The starting design was an antibody Fv directed at bacterial peptide deformylase. Its heavy-chain CDR-H1 lay against a partly hydrophobic patch bordered by target loops, while CDR-H2, CDR-H3 and the light-chain CDR-L1 and CDR-L3 spread across a group of strands.

Target sequence: MRILTIKNKKDLSVLRQKLPFFDLSKAKKSELREVIKQMRAAMKAAPGVGLAANQVGRTERLFVAQVPKSRDSTSDEKFYAILNPKIVKLSEGKIIEEEGCLSVPETYGAVPRAEKVVLEGETLEGKKIRIKAWGLLARVFQHEVDHLDGKTFLDRTKEIYKVEADRRR

Starting design: VH: QVQLVQSGAEVKKPGASVKVSCKASGYYIYYQPLNWMRQAPGQGLEWMGWIMQQLRLRTYADKFQGRVTFTLDTSISTAYMELSRLRSDDTAVYYCARLIETDSSVYDYWGQGTLVTVSS VL: DVVMTQSPLSLPVTLGQPASISCRSSQSHLNPLGEDYLHWYLQKPGQSPQLLIYLASNRFSGVPDRFSGSGSGTDFTLKISRVEAEDVGVYYCMQKYKPSFTFGQGTKLEIK

The predicted pose of the binder on its target:
Amino acid sequence: MRILTIKNKKDLSVLRQKLPFFDLSKAKKSELREVIKQMRAAMKAAPGVGLAANQVGRTERLFVAQVPKSRDSTSDEKFYAILNPKIVKLSEGKIIEEEGCLSVPETYGAVPRAEKVVLEGETLEGKKIRIKAWGLLARVFQHEVDHLDGKTFLDRTKEIYKVEADRRR
Amino acid sequence: QVQLVQSGAEVKKPGASVKVSCKASGYYIYYQPLNWMRQAPGQGLEWMGWIMQQLRLRTYADKFQGRVTFTLDTSISTAYMELSRLRSDDTAVYYCARLIETDSSVYDYWGQGTLVTVSS
Amino acid sequence: DVVMTQSPLSLPVTLGQPASISCRSSQSHLNPLGEDYLHWYLQKPGQSPQLLIYLASNRFSGVPDRFSGSGSGTDFTLKISRVEAEDVGVYYCMQKYKPSFTFGQGTKLEIK
């Protein structure tokens, strides 16, 4: 599964597309399950903490994420596959932390995000979900929903840096 | 509660290398930047660079480029700073720190420091 | 390269009197929210540096209210309204400027 980048003109067109909400009852759930499985594998191999469907050339409004349950350990990471996600509430308080993105290679930035969010969406099984998130999880949710809205972290900050080449390291 | 605990003092000869460890608790070092500073005897603080492993980012101050390497072992929540081709003017206390970035979730934590003495 | 210049470098003060430390940067740098990336630290004898003021004027948690910061752009000031014995140490300003951090030379505060 190839991850699209802004360096490619055709890829950029896809990455800038706002993905519409879709009717899960009319979707081929077995196909979506395979897409989610492949997206999870691509996210982990990169490695990354989130991946939006348009980053892999899909047009369904969905993302995957995997975030540790604890600040101290990777041992209890939780996996999210959220269909038709929408952020319905944003805290006024913002946190600035470093972000990068597989679709924006060799680049990172200091990105202000809401400290807390409320995300609504659906599971693949069609169950409605509402998640209150803060910290890293809230940041990941905002980052991935931005991708589905045709945005990257470059749209959220002017403080952008190049990653130095790590030749043999 | 965040805590950064560094390895003990070291004595090295010119031309050797030193590897200072920094064990983190209370936060996940894979997802967060960690800075390295040093302070020569009787002198001020000097930033050496930082690492953020999730982004595969390592930035070294120009003065140390080519001599310093930052690594992480996330399985034991420990960061390392290795400085090679040591000179007598590398004698300093070395610090790891998680420096402040935001006004709403203020994180500023320093290790206790590691004295590295370079003498013949 | 950013150059941070502190004044004075040595500051003897009588207990209970005010103190003021100046910091000048060769470059202005704002965070993405438009705040000055300028911080003040105190290093007490034998200790690691501790944060006092962040983003020019915000007092860090647990820092007494006799400490205040002001300024913008390239000129910043740390003030202590009434110096106490525990305030002895070296004060540093620090600026983040893509992607680096730069410290001032330090100001040694002593009780005379």

All structures and outcomes here were computed, and none was confirmed by experiment. Numbering runs sequentially along each chain rather than following an antibody scheme. Each candidate was built on, and compared with, the best design so far, the incumbent.

### Candidate 1: CDR-H3

Heavy-chain V106→I altered a residue with no consistent target contact. The mutation left the predicted hold about as it was and was not kept. Isoleucine likewise found no steady partner.

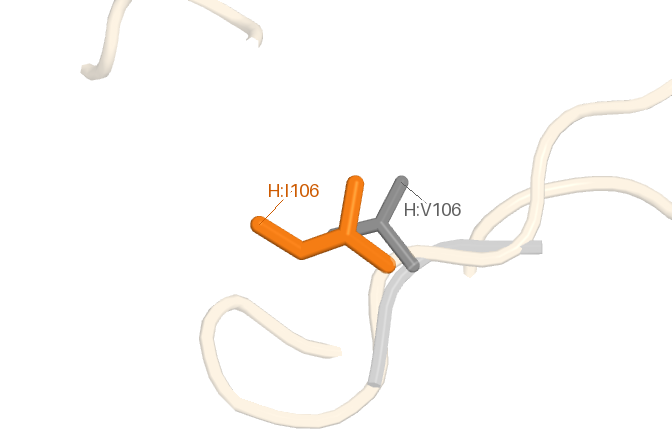
Heavy-chain V106→I, with the old side chain gray and the new orange; target residues, blue elsewhere, are too distant to appear. Throughout, dashed lines are the polar contacts of just the one model drawn; the description keeps to bonds found in a majority of the models.

### Candidate 2: CDR-L1

Light-chain P32→G removed a ring resting against target I96, A110, P112 and E159. When introduced, it greatly impaired predicted binding and was rejected. Glycine only grazed target E159, and the binder shifted, probably because the loop lost both packing and stiffness.

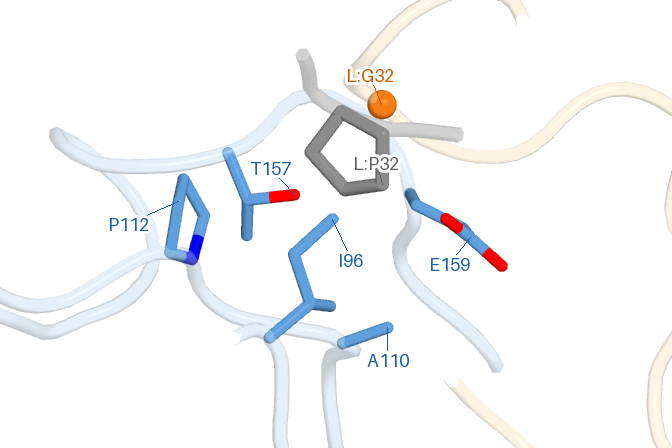
Light-chain P32→G beside target I96, A110, P112 and E159.

### Candidate 3: CDR-L3

Light-chain K98→I replaced a lysine lying against target Y161. It appeared to impair modelled binding and was dropped. Isoleucine reached target Y108 as well, but light-chain P99 lost target Y161 and heavy-chain S104 lost a hydrogen bond. The branched side chain may have unsettled the surrounding fit.

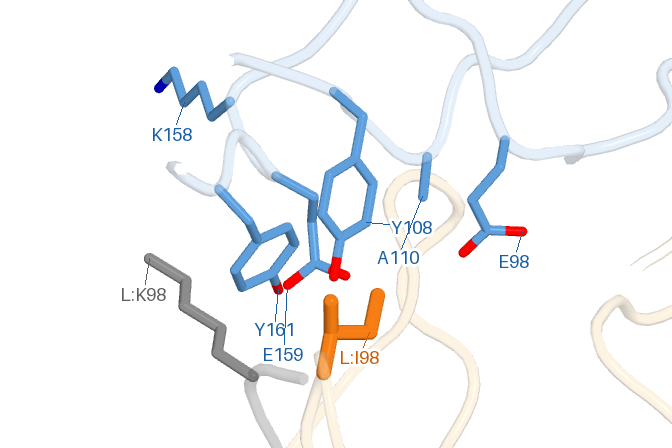
Light-chain K98→I near target Y108, E159 and Y161.

### Candidate 4: CDR-H1

Heavy-chain Q32→Y changed a glutamine that only brushed target E97. The complex was predicted to form more readily, and this candidate became the incumbent. Tyrosine hydrogen-bonded to the backbone of target R71, plausibly anchoring CDR-H1 to that loop.

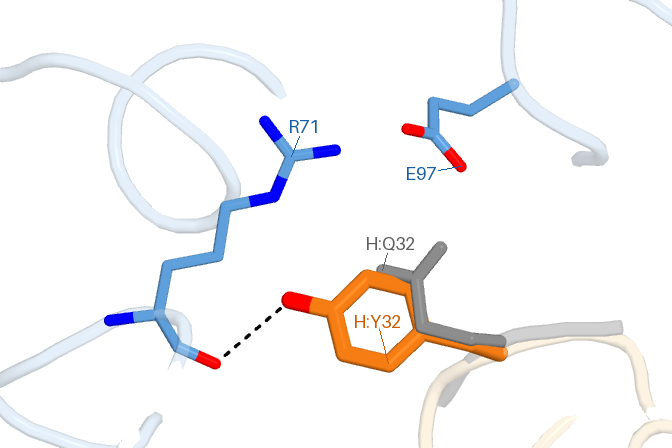
Heavy-chain Q32→Y with target R71 and E97.

### Candidate 5: CDR-H1

Heavy-chain Y31→I replaced a tyrosine that contacted target V49, P68 and L136 and hydrogen-bonded to E77. It left the predicted hold looser and was discarded. Isoleucine retained only target V49 and L136, suggesting that hydrophobicity could not replace tyrosine's reach and hydroxyl.

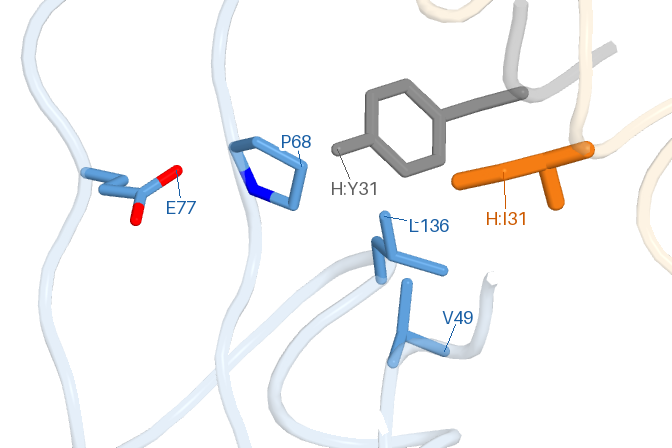
Heavy-chain Y31→I among target V49, P68, E77 and L136.

### Candidate 6: CDR-H1, H3 and L1

Heavy-chain Y30→W/S104→N accompanied light-chain L33→K. On the target, the tyrosine had skimmed P47, the serine had met I95 and hydrogen-bonded to the K94 backbone, and the leucine had covered K94, I96 and P112. Introduced together, the mutations impaired predicted binding and were rejected.

In a shifted pose, tryptophan met target V49, asparagine kept target I95 without the hydrogen bond, and lysine scarcely reached target I96. Lost hydrophobic packing may have contributed, though no mutation was isolated.

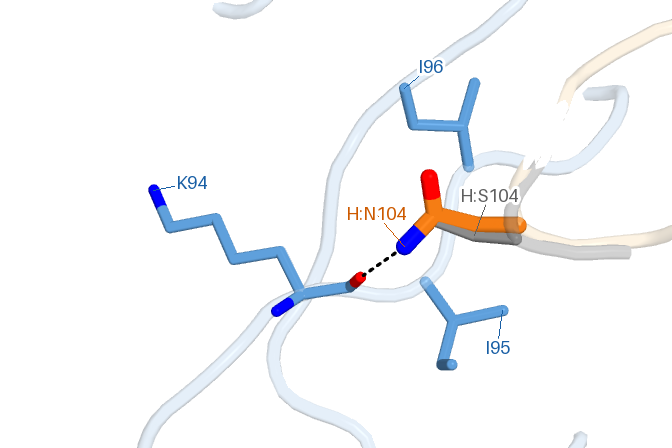
Heavy-chain S104→N near target K94, I95 and I96, with the old binder superimposed on the new pose.

### Candidate 7: CDR-H1, L1 and L3

Heavy-chain Y32→W was combined with light-chain L30→W/P99→K. The original residues had, respectively, hydrogen-bonded to target R71, brushed E159 and leaned on Y161. The combination appeared to impair modelled binding severely and was dropped.

Heavy-chain W32 contacted target R71, E97 and L136 without the hydrogen bond, while both light-chain positions kept their partners. The missing bond, added bulk or loss of proline's rigidity could each have mattered.

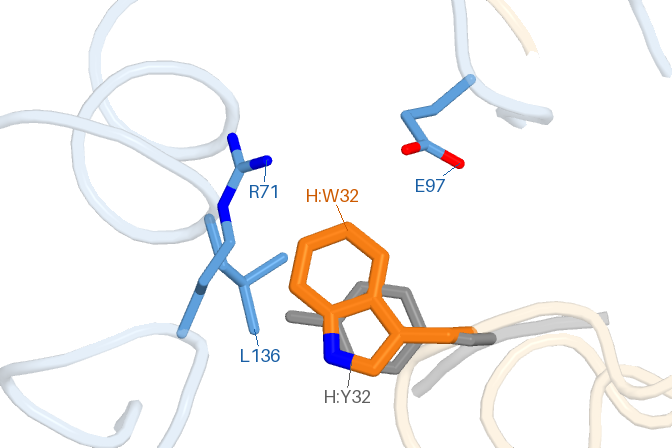
Heavy-chain Y32→W with target R71, E97 and L136.

### Candidate 8: CDR-H2

Heavy-chain W50→P/L57→W/T59→E replaced a tryptophan touching target E98, a leucine touching target Y108 and V163, and a threonine without a steady partner. The complex was predicted to form far less readily, and the incumbent stood. No reliable pose emerged, so contacts could not explain the result; proline may have distorted the base of the loop.

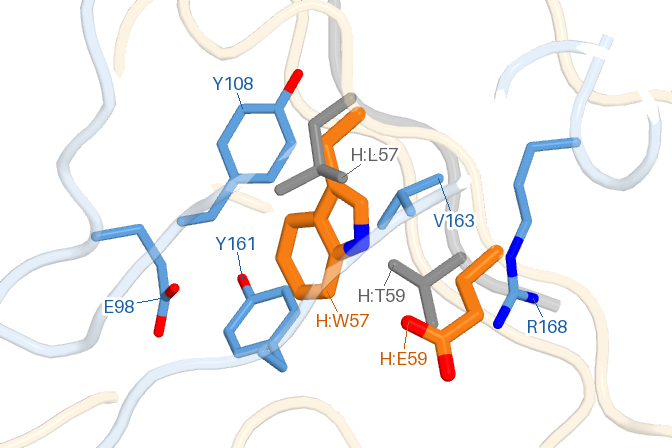
Heavy-chain L57→W/T59→E, superimposed on the earlier pose, near target E98, Y108, Y161 and V163.

### Candidate 9: CDR-H1, H2 and H3

Heavy-chain Y31→W/L55→Y/Y107→E altered the tyrosine bonded to target E77, a leucine lying across target E98, E99, G100 and Y108, and a tyrosine grazing target R71. The mutations left the predicted hold much looser and were discarded. The binder could not be placed with confidence, so crowding by the larger rings remained conjecture.

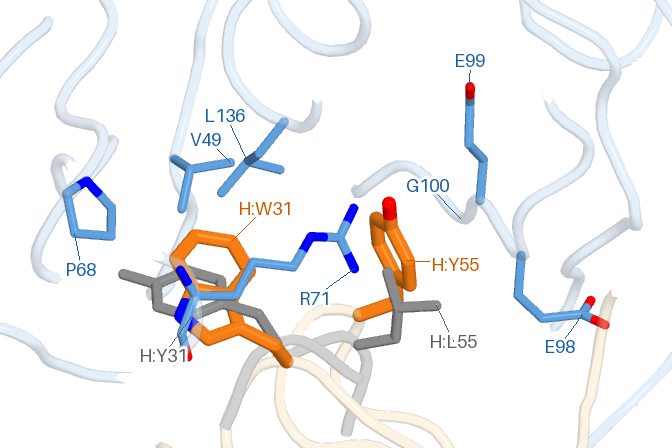
Heavy-chain Y31→W/L55→Y with target V49, P68, E98, E99 and L136.

### Candidate 10: CDR-H3, L1 and L3

Heavy-chain Y107→F joined light-chain P32→A/K98→G. On the target, the tyrosine had brushed R71, the proline had covered I96, A110, P112 and E159, and the lysine had touched E159. When introduced, the set had little effect on predicted binding and was not kept.

Phenylalanine made no steady contact, and glycine skimmed target Y161. Alanine retained target P112, and both its backbone and light-chain Y37 hydrogen-bonded to target E159, perhaps offsetting the lost packing.

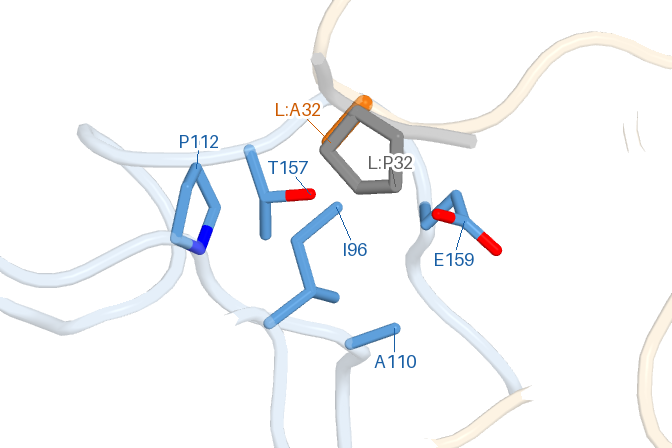
Light-chain P32→A beside target I96, P112 and E159.

### Candidate 11: CDR-H1 and H2

Heavy-chain Y28→N/M52→L/Q54→L replaced a tyrosine that contacted target P68 and T74 and hydrogen-bonded to the T74 and S75 backbone, a methionine on target E98, and a glutamine on target V49. The set appeared to improve modelled binding and was carried forward. All three new residues touched the target only lightly, so the contacts did not explain the gain.

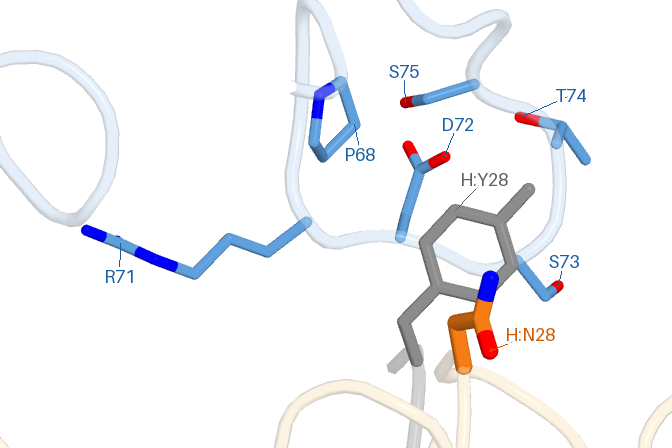
Heavy-chain Y28→N near target P68 and R71 through S75.

### Candidate 12: CDR-H1, H2 and H3

In heavy-chain Y31→L/L55→V/T102→Y, the outgoing tyrosine had engaged target P68, L136 and E77, the leucine target E98, E99 and Y108, and the threonine target I95 and I96. The complex was predicted to form less readily, and the incumbent remained.

On the target, the new leucine kept only P68, valine E99 and Y108, and tyrosine I96. Hydrogen bonds to target E77 and Y108 disappeared. The E77 loss echoed candidate 5 and may have contributed.

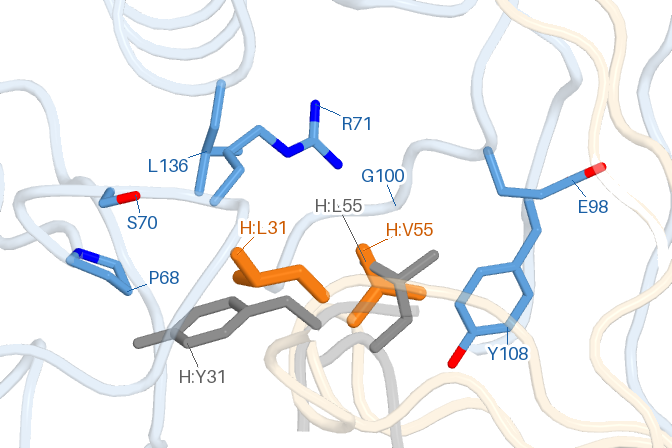
Heavy-chain Y31→L/L55→V with target P68, E98, Y108 and L136.

### Candidate 13: CDR-H2, H3 and L3

Heavy-chain L57→I/S104→P came with light-chain K98→G. On the target, the leucine had contacted Y108, Y161 and V163, the serine had grazed I95, and the lysine had met E159. The mutations left the predicted hold tighter and were adopted.

Isoleucine kept target Y108, proline had no steady partner, and glycine brushed target Y161. Heavy-chain T102 gained a hydrogen bond to the target I96 backbone, and heavy-chain D103 reached target I95. Proline may have organised CDR-H3, although its contribution was not isolated.

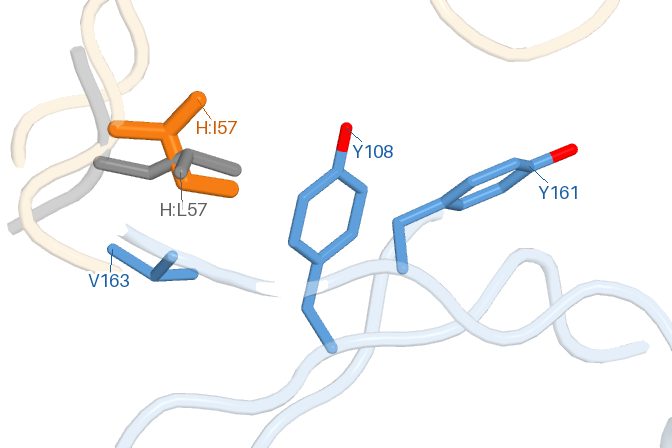
Heavy-chain L57→I beside target Y108, Y161 and V163.

### Candidate 14: CDR-H2, H3 and L1

Heavy-chain I57→L/S105→G was paired with light-chain L33→Q. On the target, the isoleucine had touched Y108, the serine had skimmed R71, and the leucine had covered K94, I96 and P112. Once introduced, the mutations greatly impaired predicted binding and were rejected.

The restored leucine regained its earlier contacts, glycine had no steady partner, and glutamine met target G93. The binder shifted, losing the heavy-chain T102 hydrogen bond. As in candidate 6, polarity at light-chain position 33 was a plausible cause, though a more flexible CDR-H3 was another.

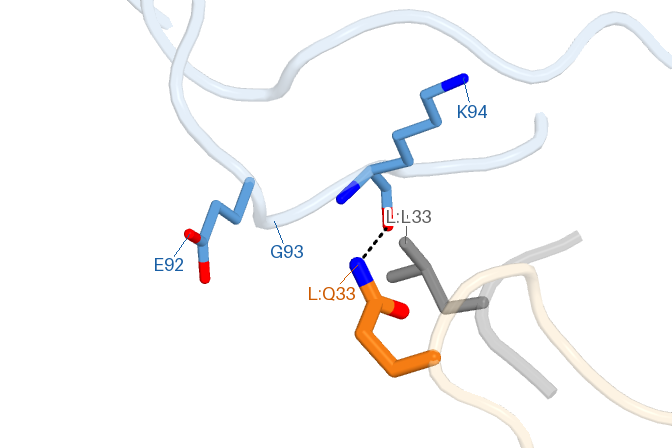
Light-chain L33→Q near target E92, G93 and K94, with the old binder superimposed on the new pose.

### What the predictions favored

Candidate 13 was the best design, with predicted binding far better than at the start. It carried heavy-chain Y28→N/Q32→Y/M52→L/Q54→L/L57→I/S104→P and light-chain K98→G.

Final design: VH: QVQLVQSGAEVKKPGASVKVSCKASGYNIYYYPLNWMRQAPGQGLEWMGWILQLLRIRTYADKFQGRVTFTLDTSISTAYMELSRLRSDDTAVYYCARLIETDPSVYDYWGQGTLVTVSS VL: DVVMTQSPLSLPVTLGQPASISCRSSQSHLNPLGEDYLHWYLQKPGQSPQLLIYLASNRFSGVPDRFSGSGSGTDFTLKISRVEAEDVGVYYCMQKYGPSFTFGQGTKLEIK

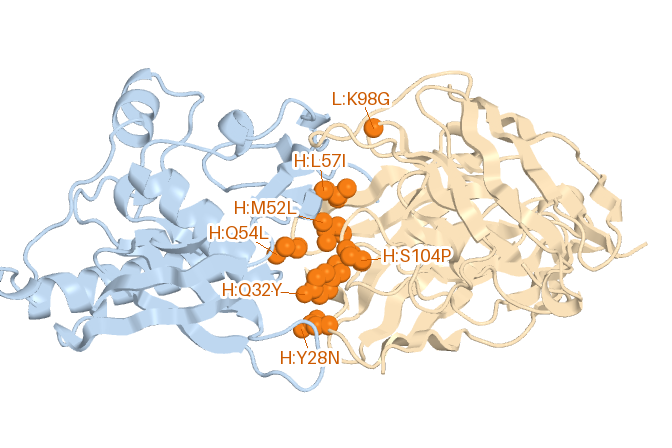
The final complex, with the target pale blue, the binder pale orange and the mutated side chains as orange spheres.

The predictions favored tyrosine at heavy-chain position 31, covering target V49, P68 and L136 while bonding to E77, and at heavy-chain position 32; single mutations supported both. Around target I96 and P112, they favored light-chain P32, with alanine tolerated in one combination, and, less certainly, hydrophobic light-chain L33.

Heavy-chain W50, L55 and I57 supplied nonpolar packing over target E98 through G100 and Y108, and heavy-chain T102 bonded to the target I96 backbone. Light-chain K96 formed a salt bridge with target E98, and light-chain P99 rested on target Y161, although none of these positions was tested alone.

The predictions disfavored isoleucine at heavy-chain 31 or light-chain 98 and glycine at light-chain 32, along with combinations that made light-chain 33 polar or put larger aromatic rings at established heavy-chain contacts.